# Substitutions in a minibinder for a rubrerythrin domain protein

The target is a rubrerythrin diiron-binding domain-containing protein from Spirochaetota.

Target sequence: MDIFEIAIQMEKEGAVFYYDLADKAPTKGFKTIFKMLAEDEEKHQEVFTKLKNKSESVMVPTKVADKAMSIIRGFKKEDFEKEKAQMQVYERALNVEKMSIEFYEAQMGNLETEEMRKNVEEILNEEKRHYSMLEELIKMLSRPESWVENAEFGVREDY

Starting minibinder: NEDEKEEEALIKEFLKAFAMLMELAREDAKAISEGGDPDEKEELREKIDDALDRMEAIVKKMREALKRQ

Here is the predicted structure of the unmutated complex.
């Protein structure tokens, strides 16, 4: 079994996983984020398929991480509270991204051509951007509620 | 040769552990969404931790094999 067959299977599994998370996410924002991640995994699968078949391939990065952060910045307190109950699920997504990154890093030296290395490096960089975005999302879900409530009570009327 | 056979075995073992992680993570998400039994959730967490530990060990072996080249 060559490395590209394994990578194709891993990206396929990742896409299925993220579509399932999108189906189960409690907010429209997180449904959108996970659907975009699943679509990126499908794009990676297509690139690996072309590399396996020795067809010309150019991995072009997406702006999914930037779009996800924009969605998150629009969240209200209620959105964060709904998603906080799901934090363990999102930690699983972080683990999946970490394992994909570590596998691709460990296999980079076994790639025979410069074209293969450039495409896989770009996919690896995109997985790192996914990881960083998920890490920030988990951090934001962990923030204390007190700073949000205090922002609404900035006025002292008795003085 | 023996080095190629060992590397292929490591890659196959990693894929098997990755597939297990993905299935367990989906079961975990379902259990959380549906309000599953606490004992089942803890069992899932333990299995997930085991799969992660195994994959990290495999990657470490892959990196060590690459350094010997």
């Amino acid at each position: 079994m060559d490395i590209f067959e394994i990578a194709i299977q891993m990206e396929k599994e990742g896409a299925v996983f993220y579509y399932d998370l999108a189906d189960k996410a409690p907010t429209k924002g997180f449904k959108t984020i996970f659907k975009m991640l699943a679509e990126d995994e499908e794009k990676h699968q297509e690139v690996f398929t072309k590399l396996k078949n020795k067809s010309e391939s150019v991995m072009v990065p997406t702006k999914v991480a930037d779009k996800a952060m924009s969605i998150i910045r629009g969240f209200k307190k209620e959105d964060f509270e709904k998603e906080k109950a799901q934090m363990q699920v999102y930690e699983r997504a972080l683990n999946v991204e970490k394992m994909s990154i570590e596998f691709y890093e460990a296999q980079m030296g076994n790639l025979e051509t410069e074209e293969m290395r450039k495409n896989v490096e770009e996919i690896l960089n995109e997985e790192k951007r996914h990881y960083s975005m998920l890490e920030e999302l988990i951090k934001m879900l962990s923030r204390p509620e007190s700073w949000v409530e205090n922002a609404e009570f900035g006025v002292r009327e008795d003085y | 040769n023996e080095d190629e056979k060992e590397e292929e075995a490591l890659i196959k073992e990693f894929l098997k552990a990755f597939a297990m992680l993905m299935e367990l993570a989906r079961e975990d998400a379902k259990a959380i969404s549906e309000g599953g039994d606490p004992d089942e959730k803890e069992e899932l967490r333990e299995k997930i931790d085991d799969a992660l530990d195994r994959m990290e060990a495999i990657v470490k072996k892959m990196r060590e094999a690459l350094k010997r080249q």

Every structure and every effect on binding described here comes from computation, with no experiment behind it.

1. Is the pair p.Leu52Phe and p.Glu56Ile a neutral change for predicted binding? No, it is severely detrimental. In the parent, meaning the best design so far, Leu52 on the second helix rests against the target's Asn95 and Met99. Binder Glu56 also touches Met99 and forms a salt bridge with target Lys98. The mutant cannot be placed reliably on the target, so there are no new contacts to compare. A bulky ring may crowd this spot, and isoleucine cannot pair with a lysine, but the two effects can't be separated. The starting design remains the parent.

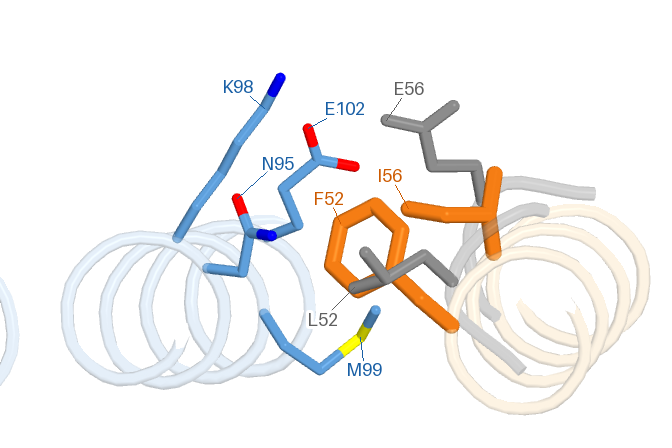
The p.Leu52Phe and p.Glu56Ile substitutions, with old side chains in gray, new ones in orange, and target Asn95, Lys98, Met99 and Glu102 in blue. The close-ups each come from a single predicted structure, whose polar contacts are dashed; the description keeps to bonds found in a majority of the models.

2. Is the effect of p.Asp28Ile with p.Leu66Phe on computed affinity positive, negative, or null? Negative, and neither is kept. Asp28, on the binder's first helix, has a hydrogen bond to target Gln88 and a salt bridge to target Arg92. Isoleucine merely leans on Arg92, and binder Ile32 loses touch with target Val89. Near the end of the second helix, Phe66 meets target Gly109 just as leucine does. The lost polar bonds could explain the result, though the phenylalanine may contribute.

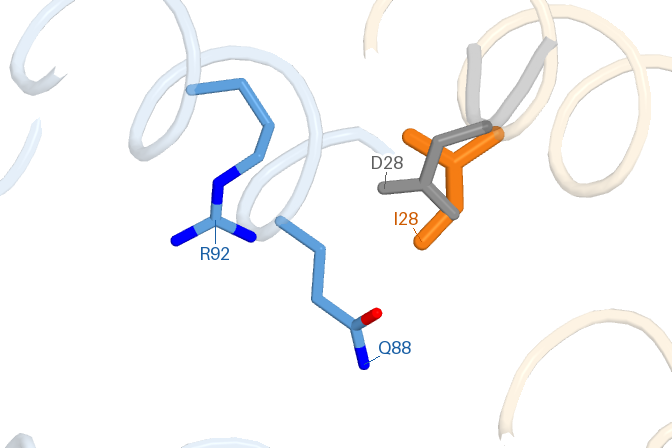
The p.Asp28Ile substitution beside target Gln88 and Arg92.

3. Take the p.Ala29Asn mutant: does predicted binding drop? No, it holds steady. Ala29, on the first helix, touches target Val89. Asparagine keeps that contact, reaches target Lys24 and forms a hydrogen bond with target Asp20. Meanwhile, target Gln88 changes its hydrogen-bond partner from binder Asp28 to binder Arg45, and binder Lys12 meets target Met1. The new bond to Asp20 may do little more than replace bonds to water. The parent stays.

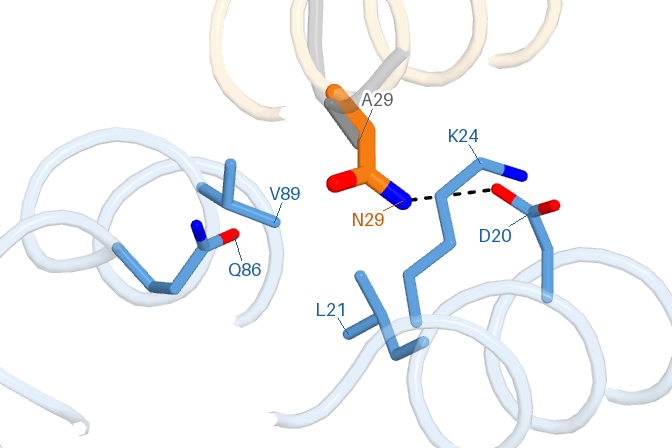
The p.Ala29Asn substitution among target Asp20, Lys24 and Val89.

4. Any predicted binding penalty from p.Leu15Phe with p.Met62Phe? Yes, a penalty, so both are dropped. On the first helix, Leu15 lies against target Ile6 and Gln9, and the ring extends that reach to Met10 and Glu13. On the second, Phe62 meets the same target residues as methionine, Phe103 and Ala106. The mutant touches more of the target yet fares worse, so the contacts alone don't explain it. One of the rigid rings may fit awkwardly.

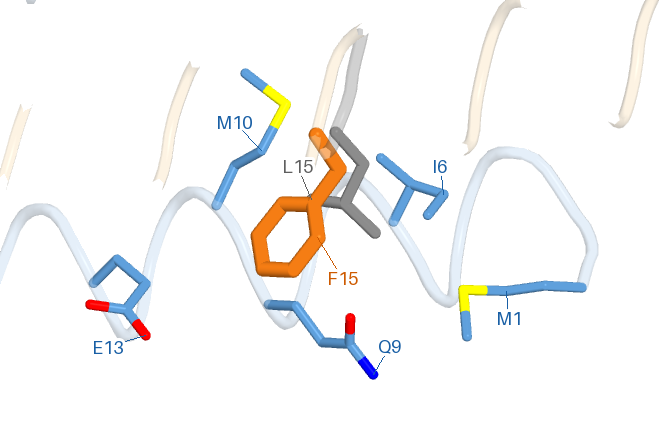
The p.Leu15Phe substitution with target Ile6, Gln9, Met10 and Glu13.

5. How do p.Phe18Thr and p.Lys30Gln change predicted binding? They erode it badly, and the parent stands. Phe18, midway along the first helix, presses against the hydrophobic Met10 and Val96 of the target, while Lys30 only grazes target Lys24. No dependable bound arrangement emerges for the mutant. Trading a large nonpolar ring for a small polar side chain is the likelier cause, although this pair cannot settle it.

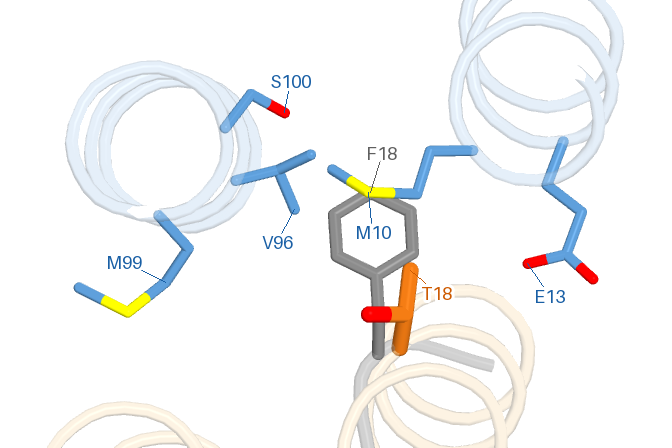
The p.Phe18Thr substitution near target Met10, Val96 and Met99.

6. Is p.Glu8Ala a neutral change as far as modelled binding goes? Yes, neutral. Glu8, early in the first helix, forms a hydrogen bond with the backbone of target Met1, whereas alanine makes no lasting contact. A bond to the end of a chain, where there is often movement and plenty of water, is probably worth little by itself. With nothing gained, the parent keeps its glutamate.

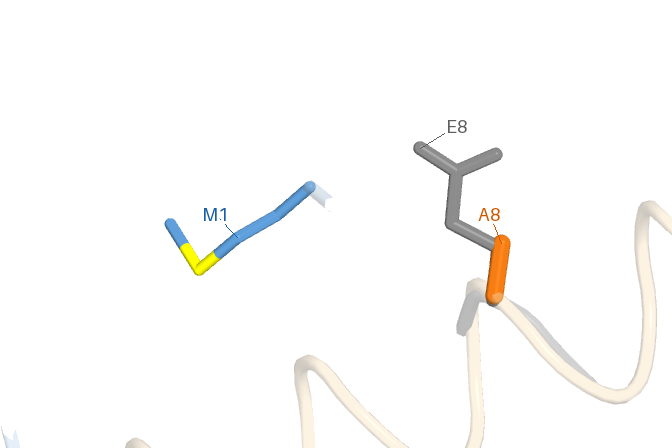
The p.Glu8Ala substitution next to target Met1.

7. Is the predicted effect of p.Leu21Met with p.Val59Thr positive, negative, or null? Null. Leu21, on the first helix, only brushes target Val96 and Met99, while methionine settles against both and against Asn95. On the second helix, Thr59 keeps valine's contact with target Glu102 and adds a hydrogen bond to it. However, binder Phe18 loses its contact with Val96, and binder Arg63 loses its salt bridge to target Glu105. Gains and losses may cancel, and the parent is unchanged.

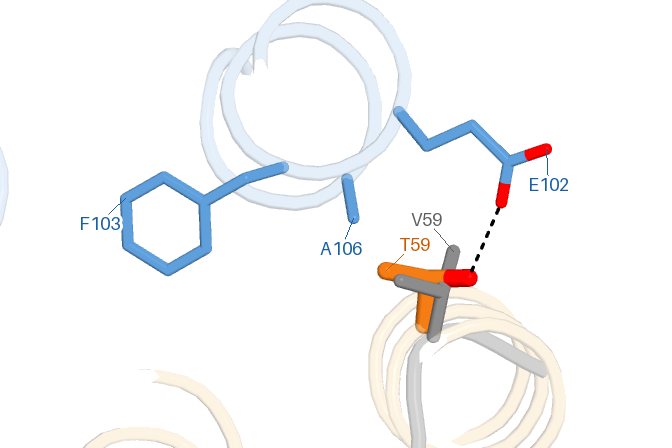
The p.Val59Thr substitution with target Glu102, Phe103 and Ala106.

8. Now the p.Leu52Ala mutant: does predicted binding drop? Yes, it drops steeply. Leucine covers target Asn95 and Met99, but alanine hardly reaches Asn95 and misses Met99 altogether. The hydrogen bond from binder Asp28 to target Gln88 also disappears. This single substitution suggests that the hydrophobic bulk of Leu52 matters, and the first mutant, with its phenylalanine, gives no sign that bigger is better. Leucine stays.

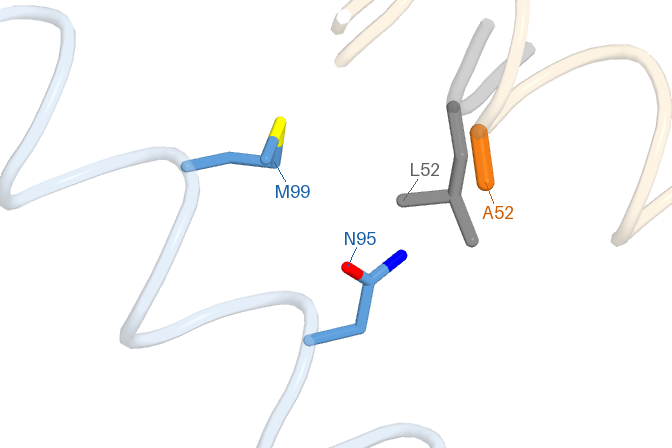
The p.Leu52Ala substitution facing target Asn95 and Met99.

9. Any cost to predicted binding from p.Asp28Leu? None, and no bonus either, so it is not adopted. Leucine gives up the aspartate's bonds to target Gln88 and Arg92 and rests on Val89 instead. The neighborhood rearranges: binder Arg45 bonds to Gln88, the backbone of binder Ala29 bonds to target Gln86, and binder Ile32 moves from Gln88 and Val89 to Gln86. Binder Ala25 also leaves Arg92. The salt bridge thus looks replaceable, and the penalty in mutant 2 may instead reflect isoleucine's branched shape or the phenylalanine at 66.

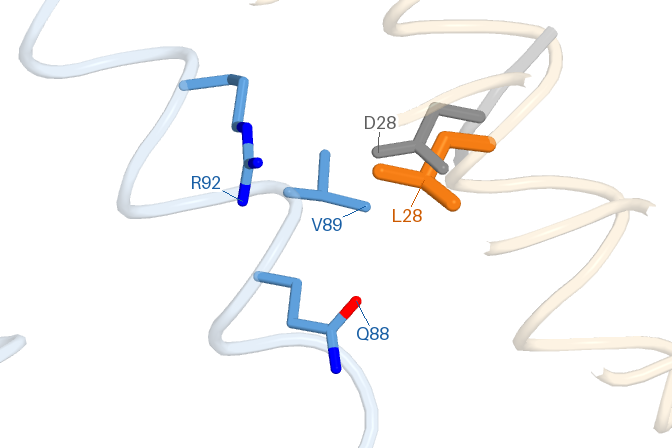
The p.Asp28Leu substitution among target Gln88, Val89 and Arg92.

10. What does p.Phe18Val do to predicted binding? It erodes it severely, and Phe18 is retained. The parent's ring spans target Met10 and Val96, but with valine the binder finds no convincing position on the target. Here the substitution stands alone, and it is still nonpolar. Together with the threonine in mutant 5, it suggests that the site needs a side chain large enough to fill the space between these target residues.

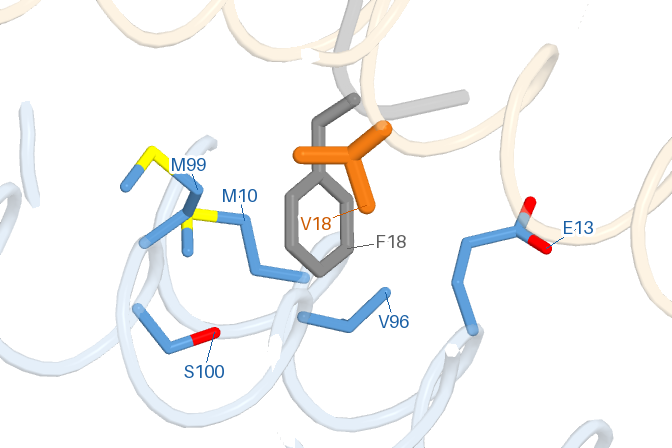
The p.Phe18Val substitution near target Met10, Val96 and Met99.

11. Is p.Ile11Met with p.Lys12Glu a neutral change for predicted binding? No, it is beneficial. On the first helix, Ile11 touches target Ile6, Phe103 and Gln107. The longer, more flexible methionine keeps these and reaches Asp2 and Ile3 as well. Lys12 has no lasting contact, whereas glutamate forms a hydrogen bond with the backbone of target Met1. Both plausibly help hold the start of the target chain, and neither can be credited alone. This mutant becomes the parent.

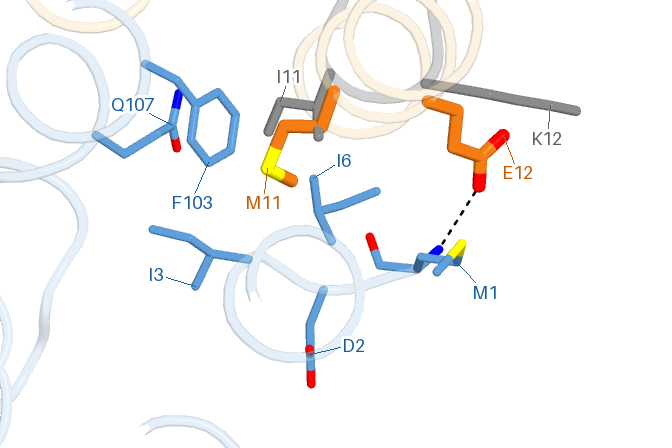
The p.Ile11Met and p.Lys12Glu substitutions with target Met1, Asp2, Ile3, Ile6, Phe103 and Gln107.

12. Is the effect of p.Ala29Val on modelled affinity positive, negative, or null? Null, against the new parent. Alanine touches only target Val89, while valine adds Phe17, Leu21 and Lys24 of the target. Binder Arg26 also gains a salt bridge to target Asp20. The added contacts bring no clear reward, and the structure does not show why. Ala29 stays.

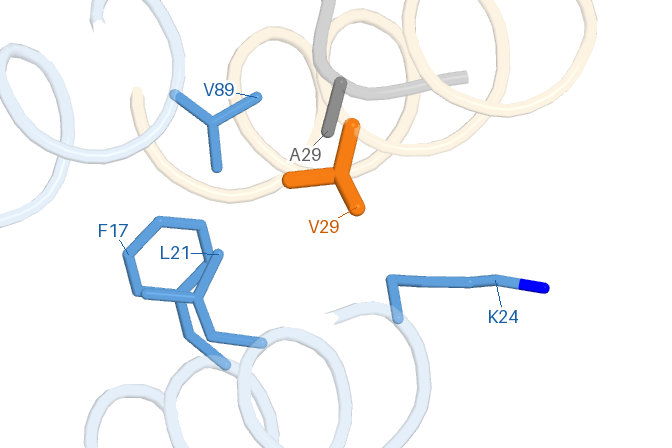
The p.Ala29Val substitution among target Phe17, Leu21, Lys24 and Val89.

13. Consider p.Ala29Asn on this parent: does predicted binding drop? No, it holds steady and the parent stays. As in mutant 3, asparagine keeps alanine's contact with target Val89, touches Lys24 and bonds to Asp20, this time without shifts elsewhere. Position 29 appears to accept modest polar and nonpolar side chains equally.

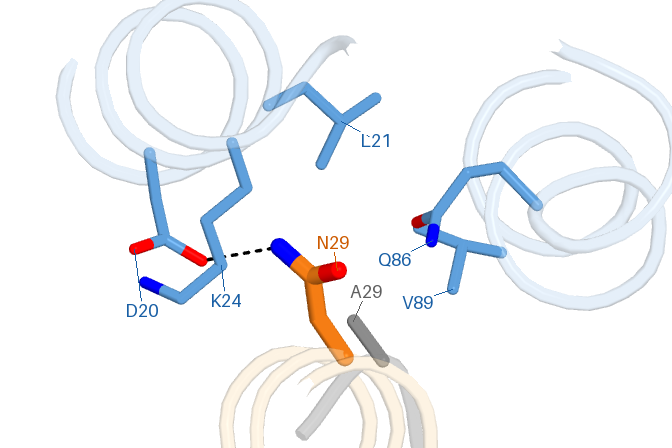
The p.Ala29Asn substitution with target Asp20, Lys24 and Val89.

14. Any predicted binding penalty from p.Leu21Pro with p.Val59Ile? Yes, a heavy one, and both are discarded. Proline loses leucine's light touch on target Val96 and Met99, while Ile59 adds Met99 to valine's contact with target Glu102. Binder Phe18 loses Met99 and binder Glu56 loses its salt bridge to target Lys98. New contacts around binder residues 26 to 29 do not compensate. Proline lacks the backbone hydrogen a helix relies on, so distortion of the first helix is the likely cause, though it is not tested alone.

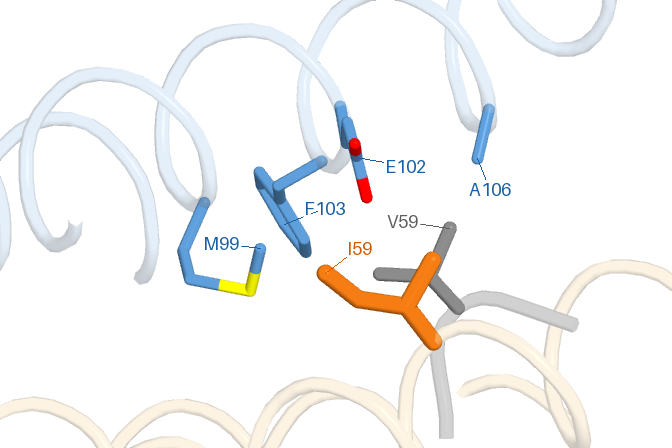
The p.Val59Ile substitution beside target Met99 and Glu102.

15. How does p.Glu56Gln change predicted binding? It leaves it about as is. Glu56 pairs with target Lys98 but also sits near the like-charged Glu102 of the target. Glutamine removes both the attraction and the repulsion while still lying against target Met99, so the two changes may offset each other. This hints that the salt bridge alone does not account for the collapse of mutant 1. The parent keeps Glu56.

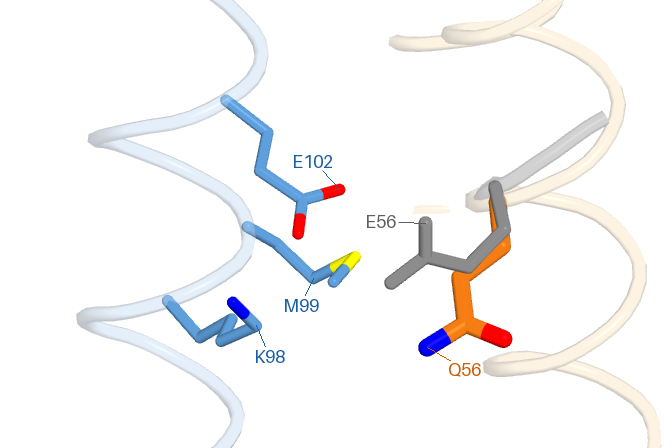
The p.Glu56Gln substitution with target Lys98, Met99 and Glu102.

16. Is p.Leu15Tyr with p.Met62Ile a neutral change for computed binding? Yes, neutral, and neither is carried forward. Tyrosine keeps leucine's contacts with target Met1, Ile6 and Gln9 and adds a hydrogen bond to Glu13. The shorter Ile62 only skims target Phe103 and Ala106, where methionine sits firmly. Binder Met11 also loses target Ile3 and Ile6, and binder Glu12 loses its bond to Met1. Any benefit from the tyrosine may be offset by these losses.

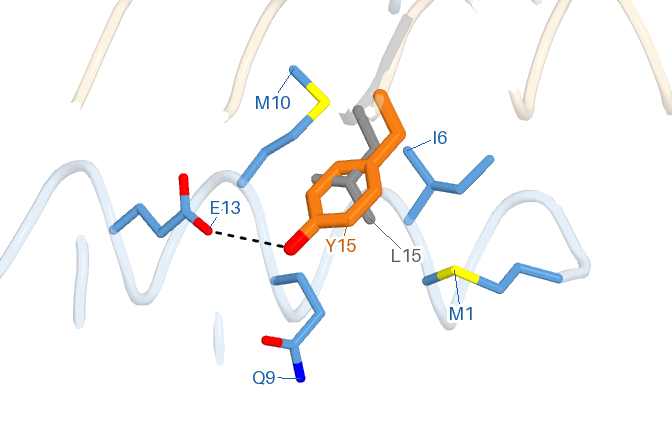
The p.Leu15Tyr substitution among target Met1, Ile6, Gln9 and Glu13.

17. Is the effect of p.Met22Val on predicted affinity positive, negative, or null? Positive, and the substitution is kept. In the middle of the first helix, valine touches the same target residues as methionine: Glu13, Phe17 and Val96. Binder Leu21 now rests properly on Val96 and binder Arg26 forms a salt bridge with target Asp20, while binder Arg63 leaves target Ala106. The compact side chain may let the helix seat more snugly. The salt bridge is unlikely to be the whole story, since it also appears in the neutral mutant 12.

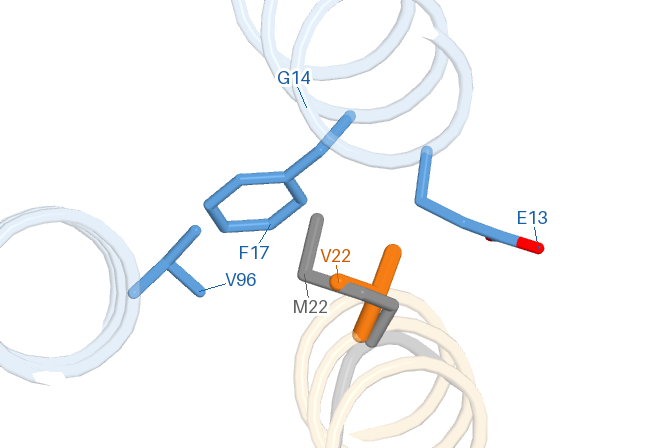
The p.Met22Val substitution with target Glu13, Gly14, Phe17 and Val96.

The best design overall carries p.Ile11Met, p.Lys12Glu and p.Met22Val. It is predicted to bind far better than the starting design, and its interface is modelled with confidence.

Final minibinder: NEDEKEEEALMEEFLKAFAMLVELAREDAKAISEGGDPDEKEELREKIDDALDRMEAIVKKMREALKRQ

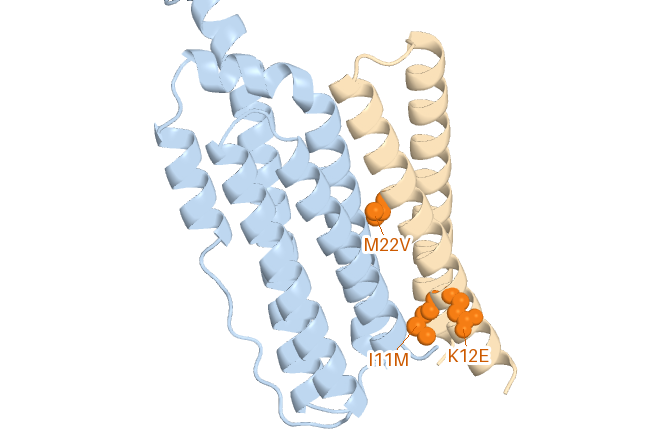
The final complex, with the target in pale blue, the binder in pale orange, and the side chains that differ from the start as orange spheres.

So what does this target want from a binder? The predictions favor well-fitted hydrophobic side chains over its Met10, Val96 and Met99. The clearest requirements are a large ring at binder position 18 and a leucine-sized side chain at 52, since shrinking either is very costly. Binder Phe14 and Met55 also cover this patch, though neither is varied. At position 22, compact valine is preferred to methionine against target Phe17 and Val96. Methionine at 11 and glutamate at 12 are favored as a pair, engaging the start of the target chain.

Elsewhere the predictions are more permissive. Binder positions 8, 28, 29 and 56 each accept a substitution with little effect, and gaining or losing a hydrogen bond or salt bridge there is a poor guide to the outcome. Besides small residues at 18 and 52, the predictions argue against proline within the first helix. They also give no support to added phenylalanines at 15, 52, 62 or 66, although each of these is seen only alongside another substitution.